# An antibody Fv against a Myxococcia polyhydroxyalkanoic acid system protein

Target sequence: MAEISMRRSHGFDDPIAVRSRIEGLADKVADRLGGEWHWEGDAAVCETRGAEARVAYDAEVIRIDVSLPLMLRPLKGKLESKIDEYYERYFGQG

Starting heavy and light chains, each numbered sequentially: VH: QVKLVQSGAEVKKPGASVKVSCKASGYDFTSSKIAWVRQAPGQGLEWIGEINPGYGSTNYAQKFQGRATMTADTSTSTVYMELSSLRSEDTAVYYCARVGFIFLYMDVWGQGTTVTVSS VL: DIQMTQSPSSLSASVGDRVTITCQASQDIYNDLNWYQQKPGKAPKLLIYYNDDLESGVPSRFSGSGSGTDYTFTISSLQPEDIATYYCQQYDDRPWTFGGGTKVEIK

This is the structural model for those sequences.
Amino acid sequence: MAEISMRRSHGFDDPIAVRSRIEGLADKVADRLGGEWHWEGDAAVCETRGAEARVAYDAEVIRIDVSLPLMLRPLKGKLESKIDEYYERYFGQG
Amino acid sequence: QVKLVQSGAEVKKPGASVKVSCKASGYDFTSSKIAWVRQAPGQGLEWIGEINPGYGSTNYAQKFQGRATMTADTSTSTVYMELSSLRSEDTAVYYCARVGFIFLYMDVWGQGTTVTVSS
Amino acid sequence: DIQMTQSPSSLSASVGDRVTITCQASQDIYNDLNWYQQKPGKAPKLLIYYNDDLESGVPSRFSGSGSGTDYTFTISSLQPEDIATYYCQQYDDRPWTFGGGTKVEIK
């Protein structure tokens, strides 16, 4: 299971606006994990050695799931805090 | 032991190109980005760009876009930085550095390569 | 580009003095800031990452603090081996940028 699992209401009607904001968030998350992301349907996915991050959406919510390799698991709390900060930056001004 | 070992000093004329190598050892080469940072004599540090050896992808500071080219050879665990159309202001020590996860710090640095551009 | 304004550009202090160096970012960088030490003729050395976390093996007399646009690096009791130039570096947005450096000398 994912070491980080976050679920947030986003408040946007327009899927283009949601996807654009996910692109900003995904850029930051992939960058911190040393990987690159791509779209898989309605999820932005970054897979790098031992780690996987997924940012998925529907009409109401954003789901962020991150699994970490053993050597990065001690940094889970700090990474989760950074992801929450990025979420607020890209989605918080509604 | 994690190490980055760079190629030797270069003297170039304006308009030429220089290619600096950075050989990595002691860690999984494809697991971390390598950044390039330069320092002109008596000056501060300037980030040129970075390469992700696992993906081959690069990012360059706009100032160097079109002049800097970074490549990686995974078979030798070596990255290269080529800077073209050299000018006297490109005289500097050029460093490669390993970029850390999450906090993007440069925790291991090469010894530096002095590039002198003079007519 | 995020501009990092570091001050002072140089300072002289006595052994045992508290030394304070500041960096101001042109926009909020959300604690995405590292501090490096560089001795003459050497590559920079990481001291502090994520604003206030000490790198392994770095003496506790070094510390970082701040938030938003204003960040501070402190040496609580200056030692002779701390003669160096110190740089902040932001990693909030590319290009990664450094402060102009602070040269620390012993009186």
């Amino acid at each position: 299971m994912a070491e980080i699992s976050m679920r947030r209401s986003h408040g946007f009607d327009d899927p283009i606006a949601v996807r654009s904001r996910i692109e900003g968030l995904a850029d930051k998350v992939a960058d911190r994990l040393g990987g690159e992301w791509h779209w898989e349907g309605d999820a932005a996915v970054c897979e790098t050695r031992g780690a996987e991050a997924r940012v998925a959406y529907d009409a109401e919510v954003i789901r962020i799931d991150v699994s970490l390799p053993l050597m990065l698991r001690p940094l889970k709390g700090k990474l989760e805090s950074k992801i929450d900060e990025y979420y607020e930056r890209y989605f918080g001004q509604g | 032991q994690v190490k980055l070992v760079q190629s030797g000093a270069e003297v170039k004329k304006p308009g030429a190109s220089v290619k600096v190598s950075c050989k990595a050892s002691g860690y999984d080469f494809t697991s971390s980005k390598i950044a390039w940072v330069r320092q002109a004599p008596g000056q501060g540090l300037e980030w040129i760009g970075e390469i992700n050896p696992g993906y081959g992808s690069t990012n360059y500071a706009q100032k160097f876009q079109g002049r800097a080219t970074m490549t990686a050879d995974t078979s030798t665990s070596t990255v290269y930085m080529e800077l073209s159309s050299l000018r006297s202001e490109d005289t500097a020590v050029y460093y490669c550095a390993r970029v850390g996860f999450i906090f993007l710090y440069m925790d291991v640095w090469g010894q530096g390569t002095t590039v002198t551009v003079s007519s | 580009d995020i501009q990092m304004t570091q001050s002072p550009s140089s300072l002289s202090a006595s052994v045992g003095d508290r030394v304070t160096i500041t960096c101001q970012a042109s926009q909020d960088i959300y604690n995405d800031l590292n501090w490096y030490q560089q001795k003459p003729g050497k590559a920079p050395k990481l001291l502090i990452y994520y604003n206030d976390d000490l790198e392994s093996g770095v003496p506790s007399r070094f510390s970082g603090s701040g938030s938003g646009t204003d960040y501070t690096f402190t040496i609580s009791s200056l030692q002779p081996e701390d003669i160096a130039t110190y740089y902040c570096q932001q990693y909030d947005d590319r290009p990664w940028t450094f402060g102009g450096g602070t040269k620390v000398e012993i009186k």

Every structure and binding outcome here is a computer prediction, not a measurement.

## The light chain's charges and the neighbouring heavy loops

The first variant swaps light aspartate 32 to leucine and light aspartate 92 to glutamate. Light Asp32 forms salt bridges with target Arg32 and Lys82, and light Asp92 with target Arg89. Predicted affinity decreases sharply, and no reliable binding position emerges. Leucine cannot balance those positive charges, a likely cause, though the longer glutamate may contribute.

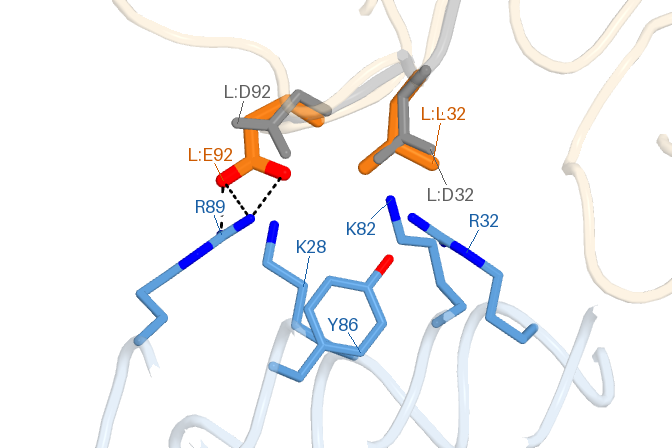
Light aspartate 32 to leucine and aspartate 92 to glutamate (old gray, new orange), with target Arg32, Lys82 and Arg89 (blue). Here and below, any dashes link polar atoms that lie close in one sampled model; the description keeps to bonds found in a majority of the models.

Next come heavy lysine 33 to asparagine, heavy isoleucine 102 to glutamine and light aspartate 92 to tryptophan. On the target, the lysine pairs with Asp31, the isoleucine meets Leu75 and Leu79, and the aspartate pairs with Arg89. This variant ranks lower. Asparagine reaches target Arg49, glutamine target Lys78 and tryptophan target Tyr86, apparently too little to repay lost salt bridges and a polar group among leucines.

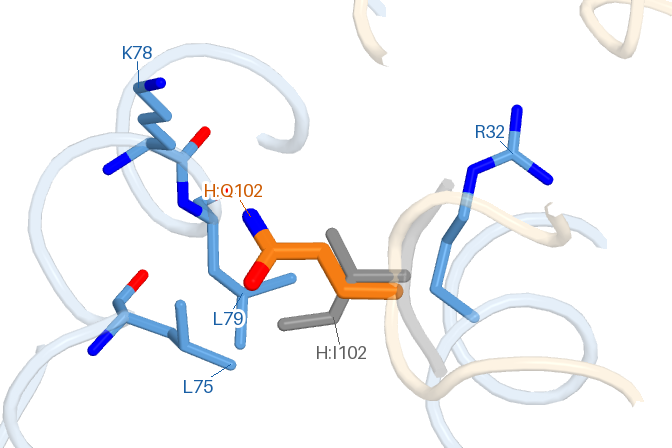
Heavy isoleucine 102 to glutamine, with target Leu75, Lys78 and Leu79.

Heavy serine 57 to lysine and light arginine 94 to glutamine alter a hydrogen bond to target Glu36 and a salt bridge to target Asp31. The ranking hardly moves, and the start remains the running best. Lysine's new salt bridge to Glu36 may offset the one glutamine gives up.

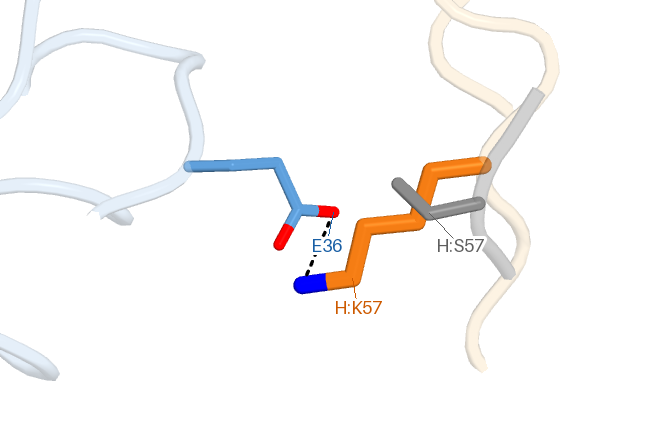
Heavy serine 57 to lysine, with target Glu36.

Light tyrosine 30 to threonine replaces a ring lying against target Arg89, while light aspartate 32 to isoleucine replaces the partner of target Arg32 and Lys82. Predicted affinity decreases. Isoleucine still touches both and threonine hydrogen-bonds to Lys82, suggesting that contact alone cannot replace the charge or the ring.

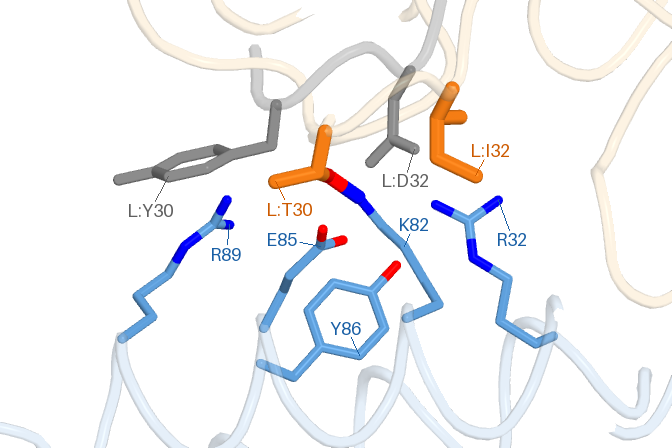
Light tyrosine 30 to threonine and aspartate 32 to isoleucine, with target Arg32, Lys82 and Arg89.

## Around the target's Gly34 to Glu36 loop

Heavy lysine 33 to arginine comes with heavy phenylalanine 101 to leucine. The old residues contact target Asp31 and Leu72, respectively. The pair ranks higher and becomes the running best. Arginine keeps the salt bridge, lies against target Gly34 and hydrogen-bonds to the backbone of target Asp31 and Gly35, while leucine makes only glancing contacts. Arginine's broad, donor-rich tip probably helps, though this variant cannot separate the swaps.

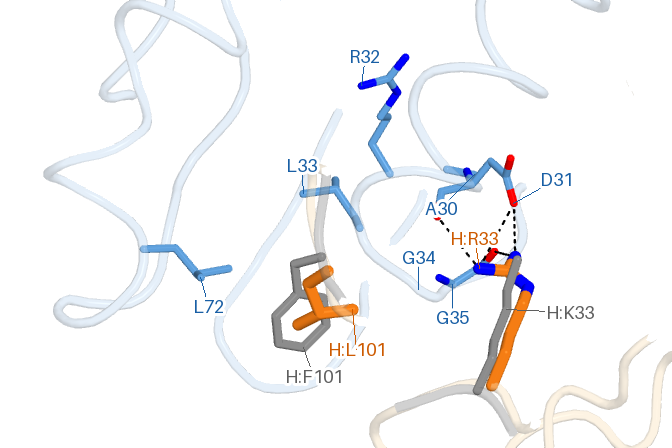
Heavy lysine 33 to arginine and phenylalanine 101 to leucine, with target Asp31, Gly35 and Leu72.

The heavy chain then takes serine 31 to glycine, serine 32 to tyrosine and tyrosine 55 to phenylalanine. Ser31 grazes target Arg49, Ser32 has no lasting contact, and Tyr55 covers target Gly35 and Glu36 while hydrogen-bonding to target Glu47's backbone. Predicted affinity increases, so all three swaps carry forward. Phe55 loses that bond but adds target Thr48, and Tyr32 brushes target Met71. A better-seated ring is plausible, but the contacts explain little.

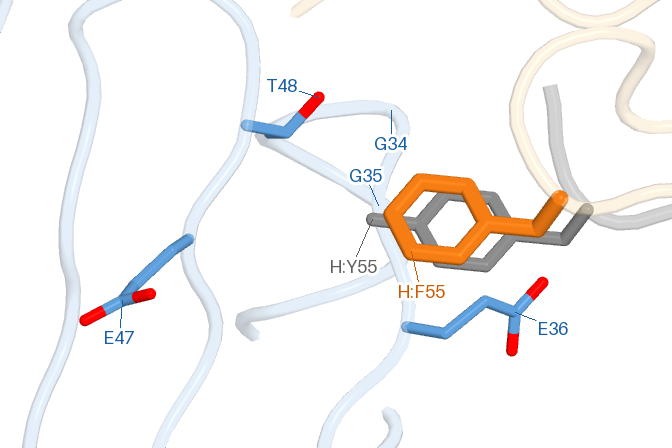
Heavy tyrosine 55 to phenylalanine, with target Gly35, Glu36, Glu47 and Thr48.

Heavy threonine 30 to alanine changes a residue skimming target Arg49, and heavy asparagine 52 to proline changes one hydrogen-bonded to target Gly34's backbone. The result ranks below the running best. Proline cannot donate that bond and may reshape its loop, since heavy Phe55 and Ser57 both let go of target Glu36.

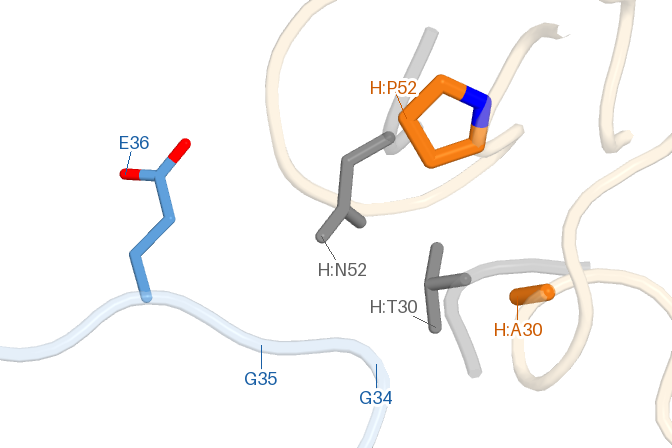
Heavy threonine 30 to alanine and asparagine 52 to proline, with target Gly34, Gly35 and Glu36.

## Along the helix carrying target Lys82

Heavy tyrosine 32 to phenylalanine accompanies light tyrosine 50 to phenylalanine. The heavy tyrosine brushes target Met71; the light one rests on target Lys82 and hydrogen-bonds to target Glu85. Predicted affinity is essentially unchanged, and neither swap is kept. Light Phe50 still covers Lys82, so the hydroxyl seems dispensable.

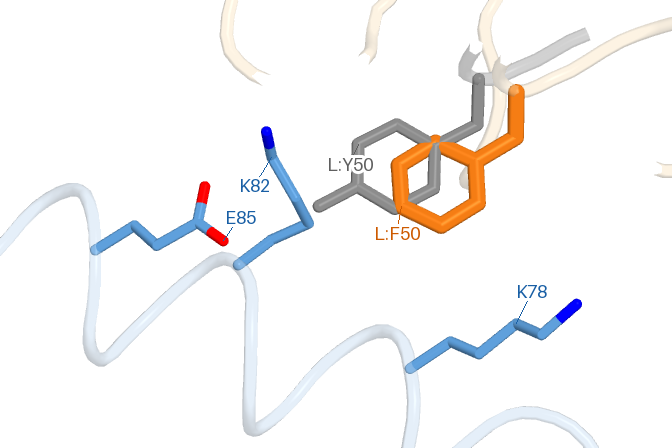
Light tyrosine 50 to phenylalanine, with target Lys82 and Glu85.

Another variant combines heavy glycine 31 to aspartate, light tyrosine 30 to glutamine and light aspartate 92 to serine. The glycine grazes target Arg49, and both light residues engage target Arg89. It ranks lower. The new aspartate pairs with Arg49, but releasing Arg89 probably costs more.

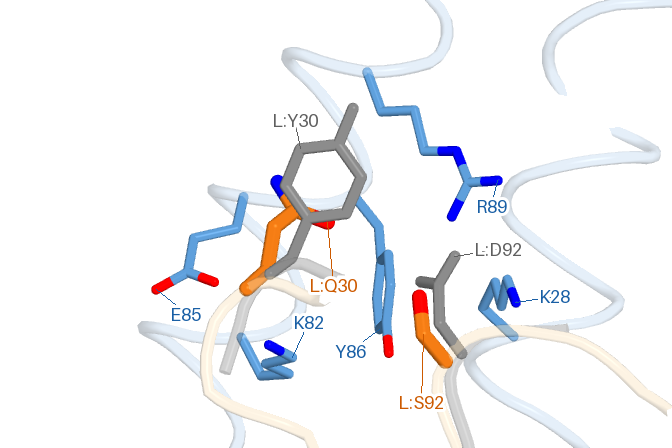
Light tyrosine 30 to glutamine and aspartate 92 to serine, with target Lys28, Lys82 and Arg89.

The light chain next receives tyrosine 30 to arginine, aspartate 32 to asparagine and arginine 94 to glutamine. On the target, tyrosine meets Arg89, aspartate Arg32 and Lys82, and arginine Asp31. Predicted affinity decreases steeply, and the antibody cannot be placed with confidence. Removing an acid and adding a positive charge beside this basic patch likely causes repulsion.

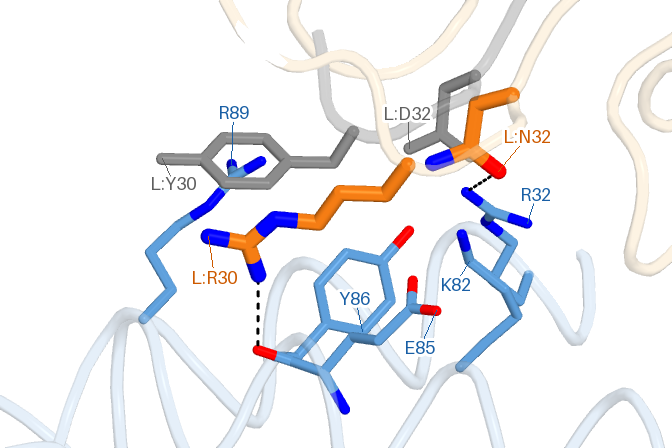
Light tyrosine 30 to arginine and aspartate 32 to asparagine, with target Arg32, Lys82 and Arg89.

## The heavy loops, from the target's leucines to Arg49

Heavy arginine 33 to tyrosine is paired with heavy serine 57 to alanine. In the running best, the arginine forms salt bridges with target Asp31 and Glu36, and the serine hydrogen-bonds to Glu36. This variant ranks far lower. Tyrosine retains only the contact with target Gly34 and alanine scarcely reaches Glu36, so the lost polar network is the likely cause.

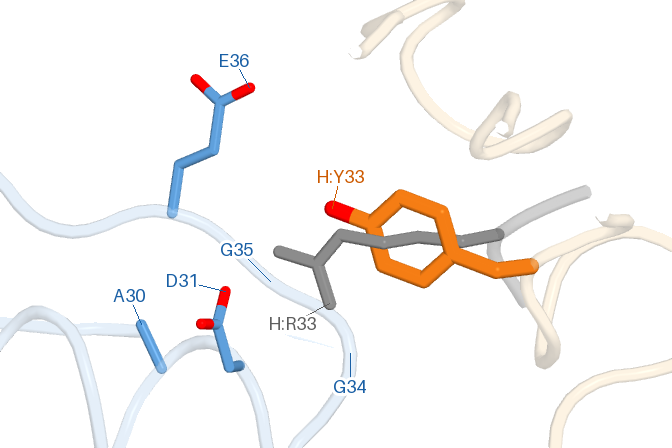
Heavy arginine 33 to tyrosine, with target Asp31, Gly34 and Glu36.

Heavy phenylalanine 55 to threonine and phenylalanine 103 to histidine replace one ring on target Gly35, Glu36 and Thr48 and another on target Leu75 and Lys78. Predicted affinity decreases. Threonine merely skims Glu36 and histidine keeps only Leu75, suggesting that these smaller, more polar residues cover too little surface.

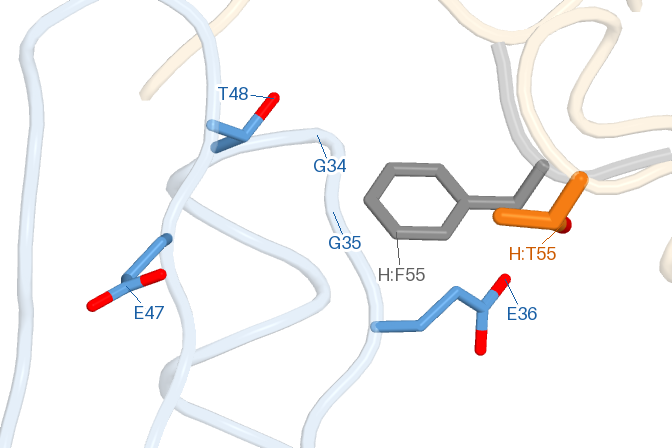
Heavy phenylalanine 55 to threonine, with target Gly35, Glu36 and Thr48.

Heavy leucine 101 to isoleucine and isoleucine 102 to leucine exchange isomers. Both originals touch target Leu72, and Ile102 also meets target Leu75 and Leu79. The exchange ranks lower. Ile101 now contacts target Leu33 and Arg49, and neither new residue holds Leu72, so branching appears to matter alongside hydrophobicity.

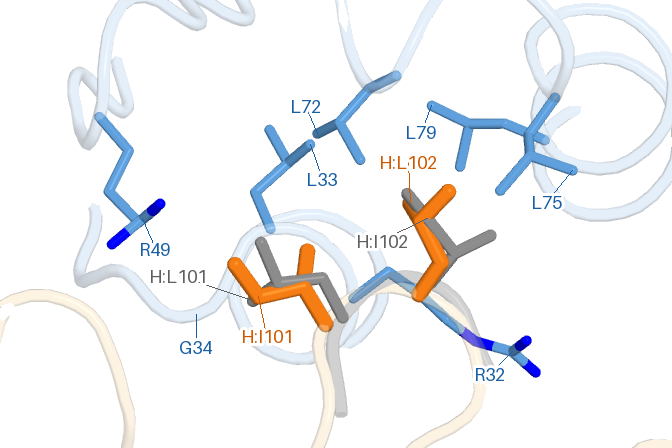
Heavy leucine 101 to isoleucine and isoleucine 102 to leucine, with target Leu33, Leu72, Leu75 and Leu79.

Heavy arginine 33 to lysine revisits the partner of target Asp31, Gly35 and Glu36, alongside heavy glycine 54 to phenylalanine at a position without stable contacts. Predicted affinity decreases. The ring settles against target Arg49, but lysine keeps only the Asp31 salt bridge, again suggesting that arginine offers more than charge.

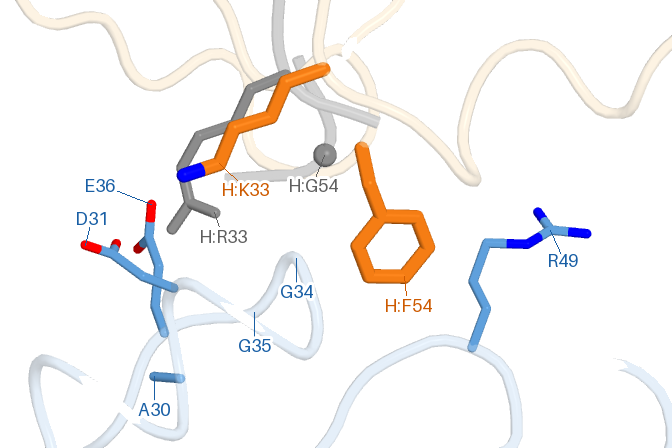
Heavy arginine 33 to lysine and glycine 54 to phenylalanine, with target Asp31, Glu36 and Arg49.

Heavy glycine 54 to tyrosine, heavy valine 99 to isoleucine and light glutamate 55 to glutamine all change residues lacking a steady target partner. The variant ranks about level with the running best, which stays. Only tyrosine gains a contact, against target Arg49, apparently with little net benefit.

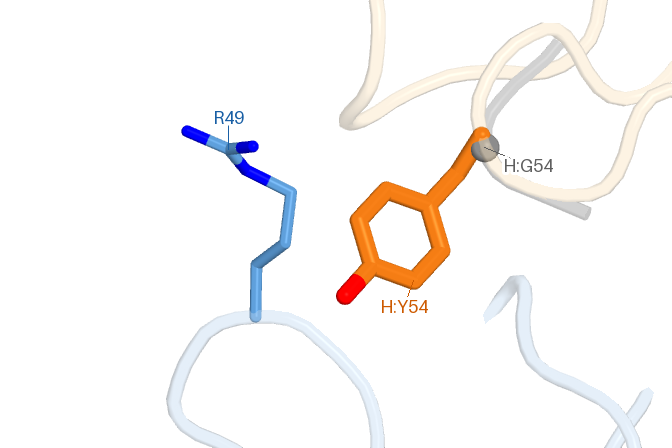
Heavy glycine 54 to tyrosine, with target Arg49.

## The whole interface

The best design overall carries five heavy swaps: serine 31 to glycine, serine 32 to tyrosine, lysine 33 to arginine, tyrosine 55 to phenylalanine and phenylalanine 101 to leucine. It ranks higher than the start, with moderate confidence in its modelled interface.

Its sequences: VH: QVKLVQSGAEVKKPGASVKVSCKASGYDFTGYRIAWVRQAPGQGLEWIGEINPGFGSTNYAQKFQGRATMTADTSTSTVYMELSSLRSEDTAVYYCARVGLIFLYMDVWGQGTTVTVSS VL: DIQMTQSPSSLSASVGDRVTITCQASQDIYNDLNWYQQKPGKAPKLLIYYNDDLESGVPSRFSGSGSGTDYTFTISSLQPEDIATYYCQQYDDRPWTFGGGTKVEIK

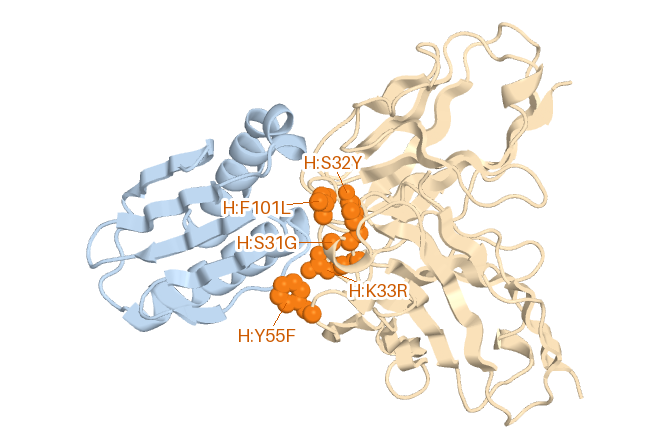
The final complex, with the target pale blue, the binder pale orange and changed side chains as orange spheres.

Because the swaps come in groups, preferences at single positions remain inferences. On the heavy chain, the predictions favor Arg33 against target Asp31, Glu36 and the nearby backbone, supported by a hydrogen-bond donor at 52 and an aromatic ring at 55. They also favor the hydrophobic shapes of heavy Leu101, Ile102 and Phe103 against target Leu72, Leu75 and Leu79.

On the light chain, they favor aspartates at 32 and 92 and a ring at 30, facing target Arg32, Lys82 and Arg89. They disfavor neutralizing those acids, placing polar side chains among the target's leucines, and trading established contacts for new ones with target Arg49.